Target, a CheW-like domain-containing protein from Desulfofustis: MTDTKTERQSAAAPSLDRLVQEIDDSLSEAADPQASQLGSSLVAGMERGKKGDSYILVAIGSGRLAVFLKDVVEVGDLPAVTWLPKVPDWVLGITNVRGEIVSVVDLPRFLKWPVDSSLRSGRMIILQHRDVKAAVQIESVLGMYRKTEQSEMVSGGPRLLGKNIEALPHGLTIDEQVFYVLDCRAMMTSEHFTGVQHD

Starting minibinder, 85 residues: MAEEAEAGGYRIRVTVRIRVNPDETITFVFPVTITDEEGNRAPLPVYVTVPFDRLPPMRDVERTERELARRVVEKLAEILRRRSQ

Backbone model:
């Protein structure tokens, strides 16, 4: 005879928050690799062992990029972009990523890489080099790739007026497509880029 | 990229993003919002972290993100249905 509860009043007033906490506790099991479908699908078919560079593969119009995972902070939906006057045409504006203001970059326009970059996708990849962080608007994420000794490399980047684009020094052939490796340091330390970041 | 469902008088909305961590792990982050019949909302972020060297050769990350988000939604819907019984 010990179940005389006032819990009905407590459950009624902030019941959604309590329900969410109970669900959160239950979903911790879903993260367990032995009990969870999520962990199993991520590691299926993987062999343990060999080190190699890992990349995120992205599309921007007809452009295909391989971005080192070590240079990436985040991939996700692009929040609302606030347009800014008197900035270069490769700055789409700024956006608020969970309280942090980040510039949004039209990367092909910044690089003068002649791909169709008329973007309408709502996705972004956040890149960082040292204390410089920027969001790049992307069309889609095509995959993740681990470079191995068997990976096929392409010497040189895309051509622009007979010259390679500095931030795209070489590529990788993946599934018979060339993905150009982005040199984030070269991009983010260039005078054109750093001048805008400090405005 | 949202997945949605209704169960037990609640509306569930799940999105997904990928966070790259300094310790050579990657976290799939699922921001979940649960909305009751009165329109009150509560966040319920779900996290799945894997090391870089465990990442499969994913050829369609957006499909994988969507599949994972759908599994999260389906598990949440199951939980909410049980509680409405």
């Amino acid at each position: 005879m010990t179940d005389t509860k006032t819990e009905r009043q407590s459950a009624a007033a902030p019941s959604l928050d309590r329900l969410v906490q109970e669900i959160d506790d239950s979903l911790s099991e879903a993260a367990d690799p032995q009990a969870s479908q999520l962990g199993s699908s991520l590691v299926a078919g993987m062999e343990r062992g060999k080190k190699g560079d890992s990349y995120i593969l992205v599309a921007i119009g007809s452009g295909r990029l391989a971005v080192f995972l070590k240079d990436v902070v985040e991939v996700g939906d692009l929040p609302a972009v606030t347009w800014l006057p008197k900035v270069p045409d490769w700055v789409l504006g700024i956006t608020n990523v969970r309280g942090e203001i980040v510039s949004v970059v039209d990367l092909p326009r910044f690089l003068k890489w002649p791909v169709d970059s008329s973007l309408r996708s709502g996705r972004m990849i956040i890149l960082q080099h040292r204390d410089v962080k920027a969001a790049v608007q992307i069309e889609s994420v095509l995959g993740m790739y681990r470079k191995t000794e068997q990976s096929e490399m392409v010497s040189g980047g895309p051509r622009l007026l007979g010259k390679n684009i500095e931030a795209l020094p070489h590529g990788l052939t993946i599934d018979e497509q060339v993905f150009y490796v982005l040199d984030c340091r070269a991009m983010m330390t260039s005078e054109h880029f750093t001048g805008v970041q400090h405005d | 990229m949202a997945e949605e469902a209704e169960a037990g008088g609640y509306r569930i909305r799940v999105t997904v993003r990928i966070r790259v961590n300094p310790d050579e792990t990657i976290t799939f982050v699922f921001p979940v919002t649960i909305t009751d019949e009165e329109g009150n909302r509560a966040p319920l972020p779900v996290y799945v972290t894997v090391p870089f060297d465990r990442l499969p050769p994913m050829r369609d990350v957006e499909r994988t993100e969507r599949e994972l988000a759908r599994r999260v939604v389906e598990k949440l819907a199951e939980i909410l249905r049980r509680r409405s019984q």

At the site, binder I18 and V20 pair backbone to backbone with target V75 and V73. The binder's helix and sheet meet a hydrophobic helical face at target L16, L19, V20 and I23. A binder loop reaches target L69 and M144, while binder E62 and E65 form salt bridges with target R123.

All structures and binding outcomes here are computed, not measured. Each step makes swaps in the template, the best design so far. Residues are the binder's unless marked as the target's.

## Step 1: R54S, M58A, V61A, L68M

In the loop, R54 touches target V43 and M58 grazes target L142 to M144. In the helix, V61 meets target V141 and G143, and L68 meets target L38. The modelled interface after these swaps is plausibly less stable, so the template stays. A58 gains a backbone hydrogen bond to target M144, but S54 and A61 hardly reach the target and E62 loses its salt bridge. Shorter side chains may give up too much packing.

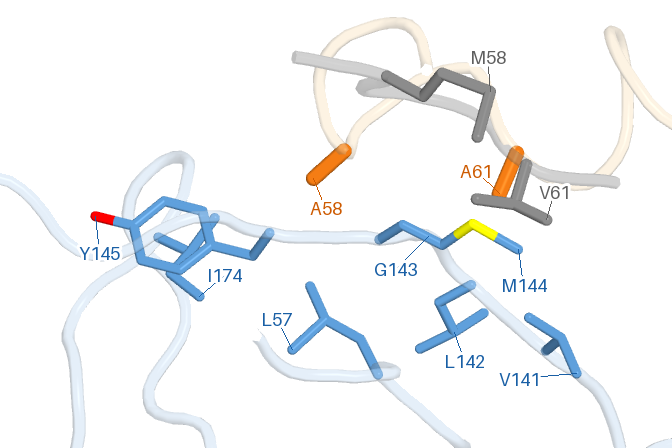
M58A and V61A near target V141 to Y145, with the old binder overlaid on the new pose (old side chains gray, new orange, target blue). Throughout, dashed lines are the polar contacts of just the one model drawn; the discussion ignores those that don't recur across predictions.

## Step 2: Y47R, R54Y

Strand residue Y47 has no steady contact, and R54 touches target V43. Once these swaps are in, predicted affinity is far higher, and this becomes the template. Neither new side chain holds a steady contact, so the benefit may be indirect. Elsewhere, E24 gains a hydrogen bond to target S54, F52 reaches target R146, and M58 pairs its backbone with target L142.

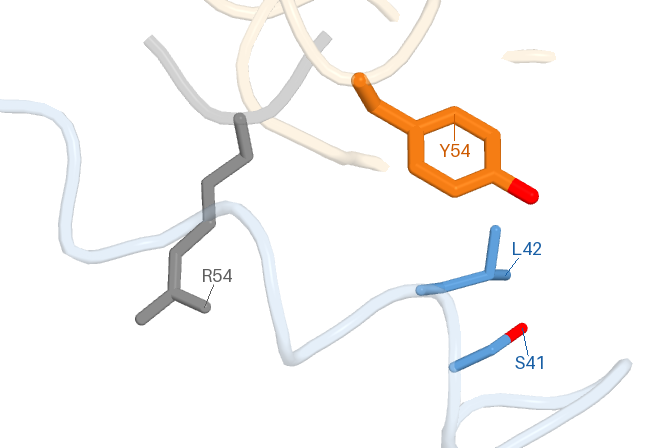
R54Y near target S41 and L42, with the old binder overlaid on the new pose.

## Step 3: I18L, K75R

I18 pairs with target V75, while helix residue K75 has no lasting partner. Following these swaps, the target is predicted to be bound worse than by the template, which stays. L18 adds packing on target V75 and R75 reaches target L27, but losing the bond from E24 to target S54 may outweigh both.

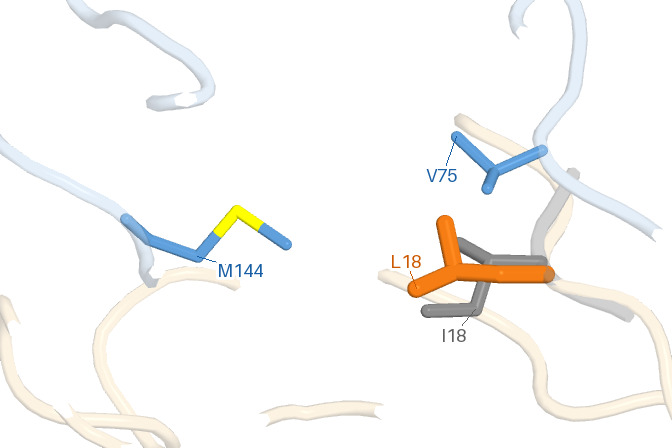
I18L with target V75 and M144.

## Step 4: F52L, E65W

Loop residue F52 nestles among target S54, L69 and M144 to R146, and E65 bridges to target R123. For predicted binding, the pair is strongly detrimental and is dropped. The pose shifts, L52 keeps only target L69, and W65 trades the salt bridge for target V75 and V141. Either the lost ring or the lost charge could be responsible.

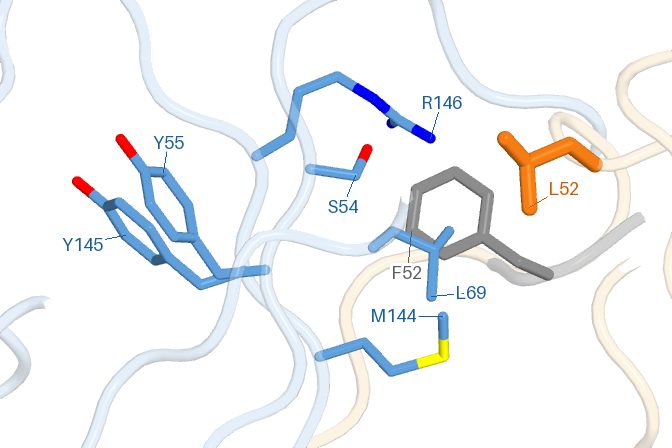
F52L with target S54, L69 and M144 to R146.

## Step 5: L44Y, F52W

Strand residue L44 rests on target V20, I23 and D24, and F52 spans the patch around target L69 and M144. For this binder, computed association is strongly disfavored relative to the template. Y44 adds hydrogen bonding to target D24, but W52 loses target M144 and Y145. Tryptophan may be too bulky here, though Y44 could share the blame.

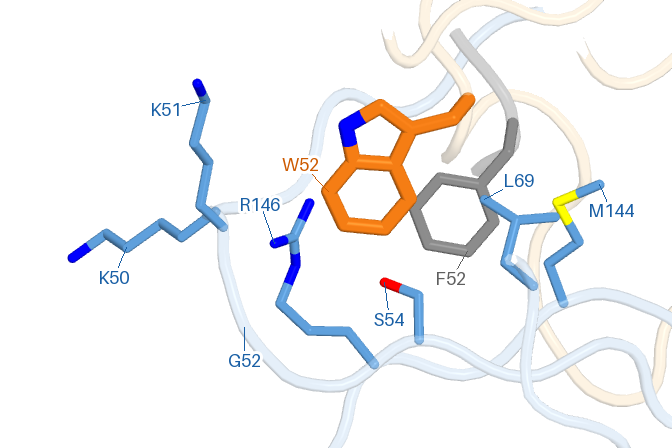
F52W with target S54, L69, M144 and R146.

## Step 6: R19L, V46S

These strand residues only brush the target, R19 at target V73 and V46 at target L27. The modelled interface afterward is plausibly far less stable. L19 meets target E74 and S46 grazes target D24, but the pose moves and E24 loses its bonds to target S54 and R146. Serine suits strands less well than valine, which may unsettle the sheet.

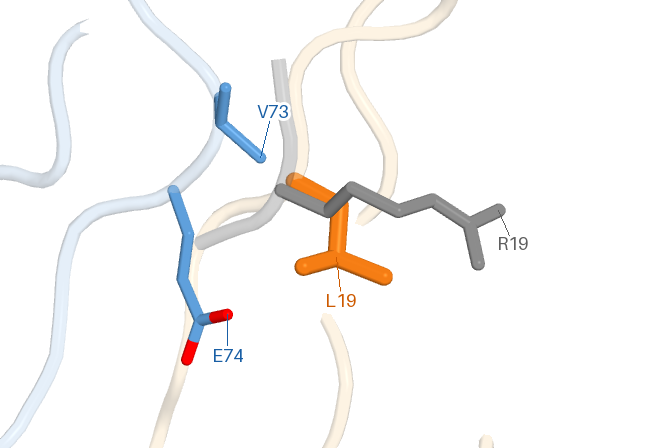
R19L with target V73 and E74.

## Step 7: R17Y, A42T, F52Y, I79F

R17 lies against target E74 and the like-charged target R98. A42 touches target L16 and V20, F52 occupies its patch, and I79 meets target I23. With all four swaps, predicted affinity is about unchanged, and the template stays. Y17 and Y52 hydrogen-bond to target R98 and R146 respectively, while T42, F79 and Y10 lose the target helix in a shifted pose. Gains and losses may cancel.

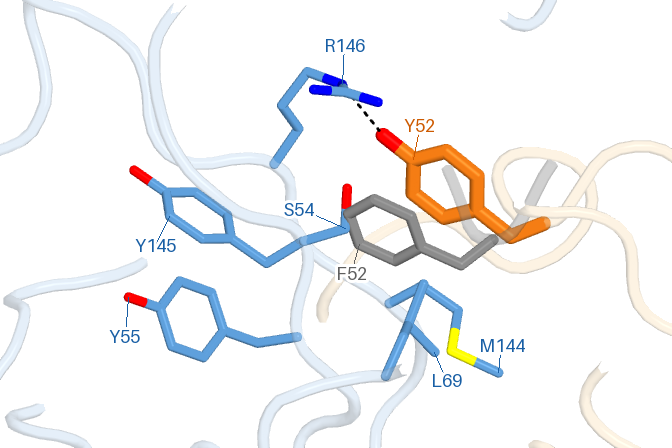
F52Y with target S54, L69 and M144 to R146.

## Step 8: Y10L, P45Y, P57S, E65A

Y10 covers target L16 and L19, P45 has no stable contact, P57 skims target L57 and L142 to Y145, and E65 pairs with target R123. Following these swaps, the target is expected to be bound far worse. No reliable pose emerges, so contacts cannot explain the result, though alanine cannot keep the salt bridge.

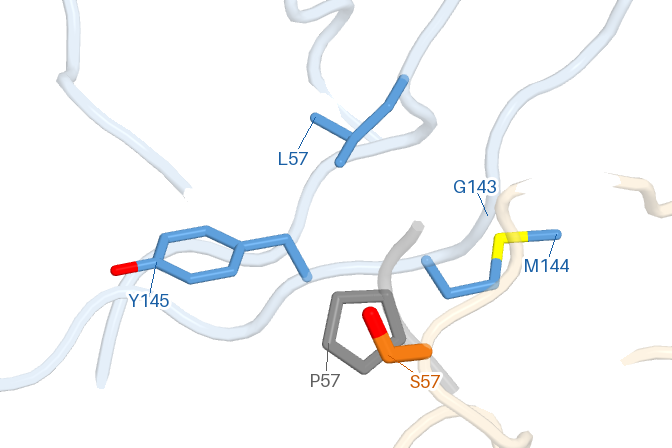
P57S near target L57 and G143 to Y145, with the variant overlaid on the template's pose.

## Step 9: A42S, F52V, Y54F, P57Q

A42 sits on target L16 and V20. In the loop, F52 fills its patch, Y54 has no steady partner and P57 skims the nearby target strands. As far as predicted binding goes, the set is highly detrimental. S42 hydrogen-bonds to target D17, F54 reaches target M46 and R48, and Q57 meets target E47. However, the pose shifts and V52 packs only against target L69, again suggesting that the ring matters.

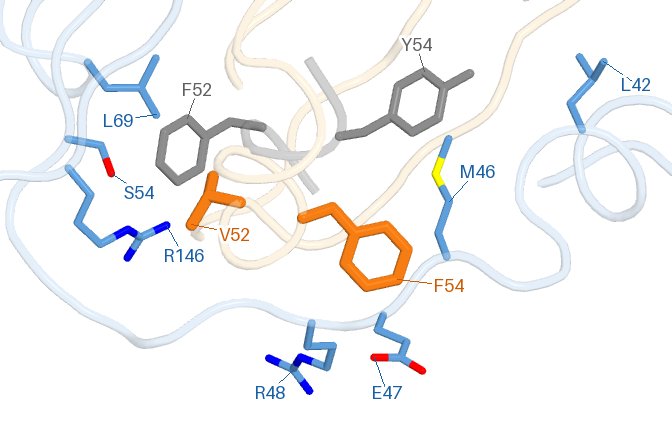
F52V and Y54F with target M46, R48, L69 and R146.

## Step 10: N40R, L44F

On the same strand, N40 grazes target A12, A13 and L16, and L44 rests on target V20, I23 and D24. Computed association is on par with the template, which is kept. R40 remains peripheral and F44 retains target V20 and I23, so this hydrophobic face seems to tolerate a ring.

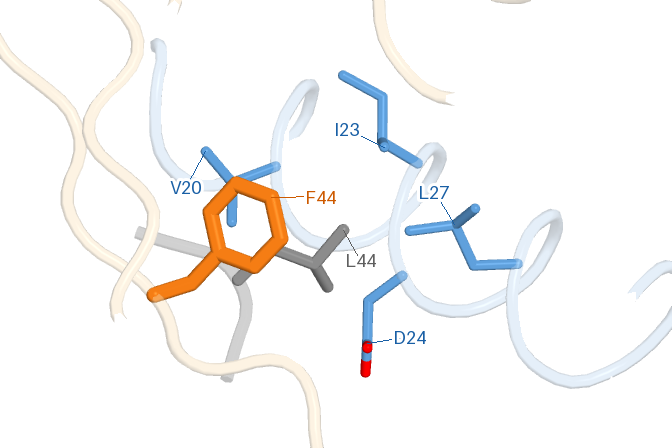
L44F with target V20, I23, D24 and L27.

## Step 11: I18V, F52Q

I18 pairs with target V75, and F52 lies among target S54, L69 and M144 to R146. After these swaps the modelled interface is plausibly much less stable. V18 keeps the backbone bond, but Q52 holds only target L69 and the pose moves. A flexible polar amide is probably a poor substitute for the flat hydrophobic ring.

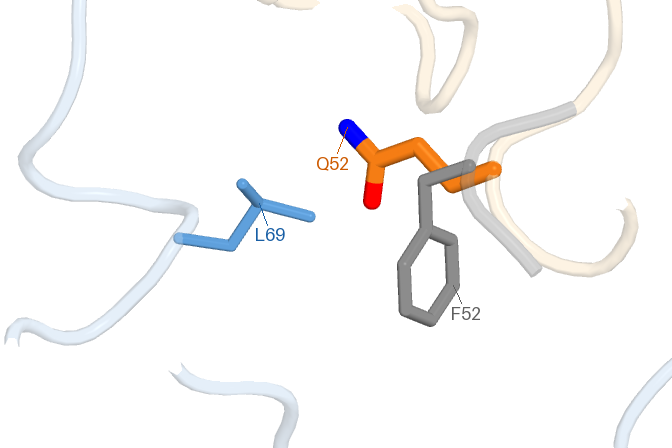
F52Q beside target L69, with the old binder overlaid on the new pose.

## Step 12: P57S, D60E

Both loop residues make only glancing contact, P57 around target M144 and D60 at target S140 to L142. Once they are swapped, predicted affinity is far lower. S57 grazes target M144, E60 has no steady partner, and the pose changes. Proline restricts the backbone, so P57 may help by shaping the loop.

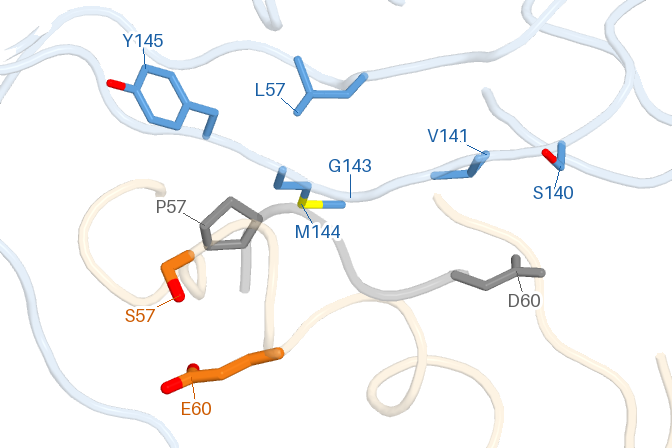
P57S and D60E with target L57, S140, V141 and M144.

## Step 13: Y10F, M58L

Y10 covers target L16 and L19. M58 pairs its backbone with target L142 and leans on target I174, D175 and F179. Following these swaps, the target is predicted to be bound far worse. F10 loses steady contact, and the backbone bond of L58 moves to target M144. Branched leucine may push the loop out of register, but its effect cannot be separated from that of Y10F.

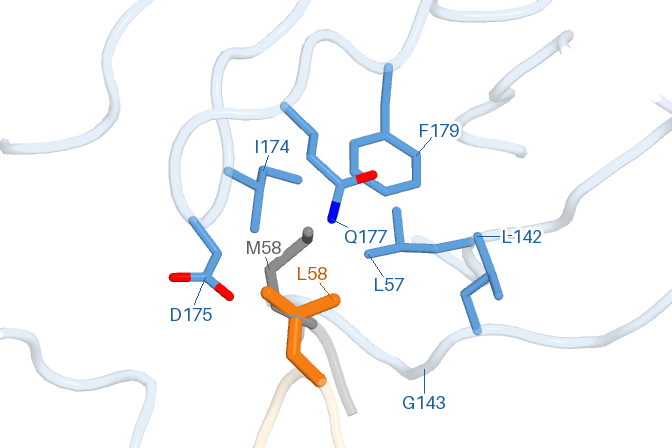
M58L with target L57, L142, I174, D175 and F179.

## Step 14: I18L, L44M, P45T, D60P

I18 pairs with target V75, L44 rests on target V20, I23 and D24, P45 lacks a steady contact, and D60 brushes target S140 to L142. For predicted binding the set is beneficial, and it becomes the template. L18 adds packing on target V75, M44 keeps leucine's partners, and T45 and P60 touch only lightly. Nearby, V61 gains target M144 and E62 gains target S140. Proline may steady the loop and threonine may suit the strand, but no swap is isolated, and I18L was also in the poorer design of step 3.

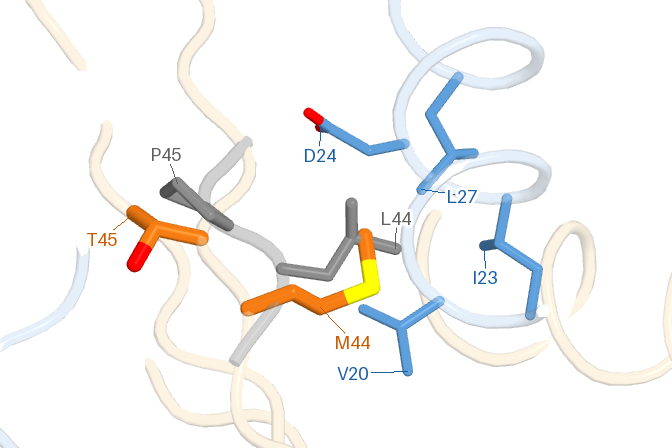
L44M and P45T with target V20, I23, D24 and L27.

## Step 15: F52Y, E65A

F52 now touches target S54, Y55, L69, M144 and Y145, and E65 still bridges to target R123. Computed association is strongly disfavored relative to the new template. There is no dependable pose to inspect. Since F52Y was tolerated within step 7 and every design replacing E65 fares poorly, the lost charge is the likelier cause.

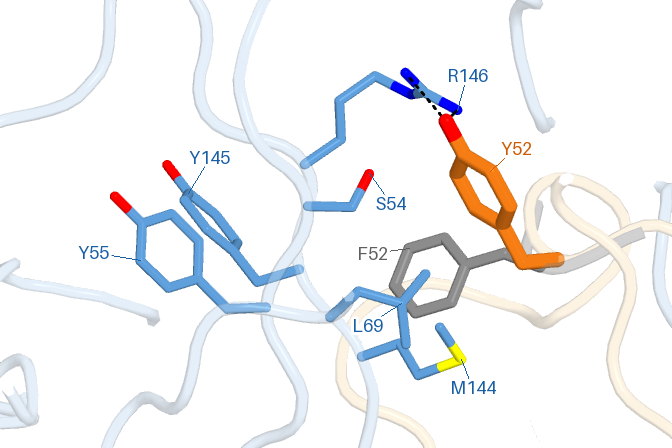
F52Y with target S54, Y55, L69 and M144 to R146.

## Step 16: Y54L, L55W

In this template's loop, Y54 lies on target L42 and G45, and L55 on target M144. The modelled interface after these swaps is plausibly less stable, so they are dropped. W55 keeps target M144, but L54 only grazes target M46, and V61 loses target M144. Lost tyrosine packing or crowding by tryptophan could account for this.

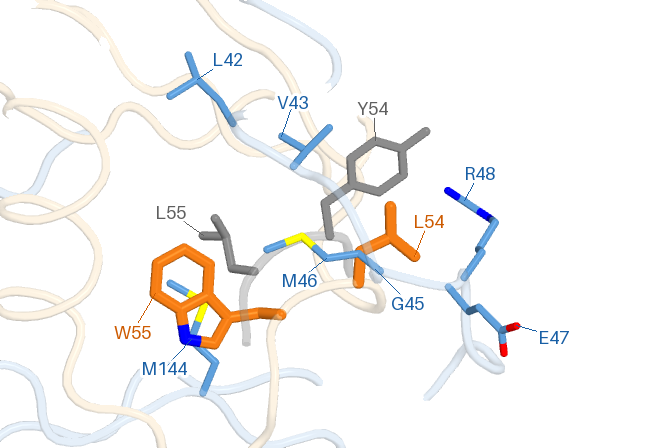
Y54L and L55W with target L42, G45, M46 and M144.

## What the predictions favor

The best design comes from step 14. It carries I18L, L44M, P45T, Y47R, R54Y and D60P, and is predicted to bind far better than the start, with a confidently modelled interface.

Final sequence: MAEEAEAGGYRIRVTVRLRVNPDETITFVFPVTITDEEGNRAPMTVRVTVPFDYLPPMRPVERTERELARRVVEKLAEILRRRSQ

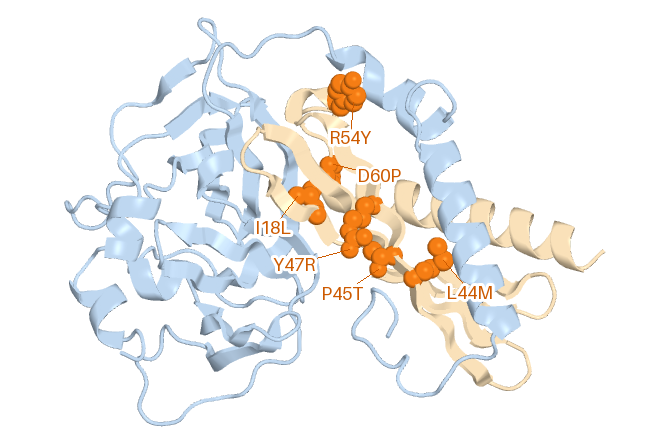
The final complex, with the target pale blue, the binder pale orange and side chains that differ from the start as orange spheres.

The predictions favor a strand that pairs with target V75 and V73 through positions 18 and 20, and hydrophobic cover for the target helix from Y10, A42, M44, L76, I79 and L80. Position 44 appears to accept leucine, methionine or phenylalanine. Position 52 seems to need a phenylalanine-sized ring against target L69 and M144.

Acidic side chains complete the interface, with E62 and E65 at target R123, and E24 and D53 at target R146. The hydrogen bond from E24 to target S54 disappears in many poorer designs.

Because swaps always came in groups, the cautions are inferences. The predictions disfavor a nonaromatic residue or tryptophan at 52, removing the charge at 65, and replacing P57 or M58 in the loop.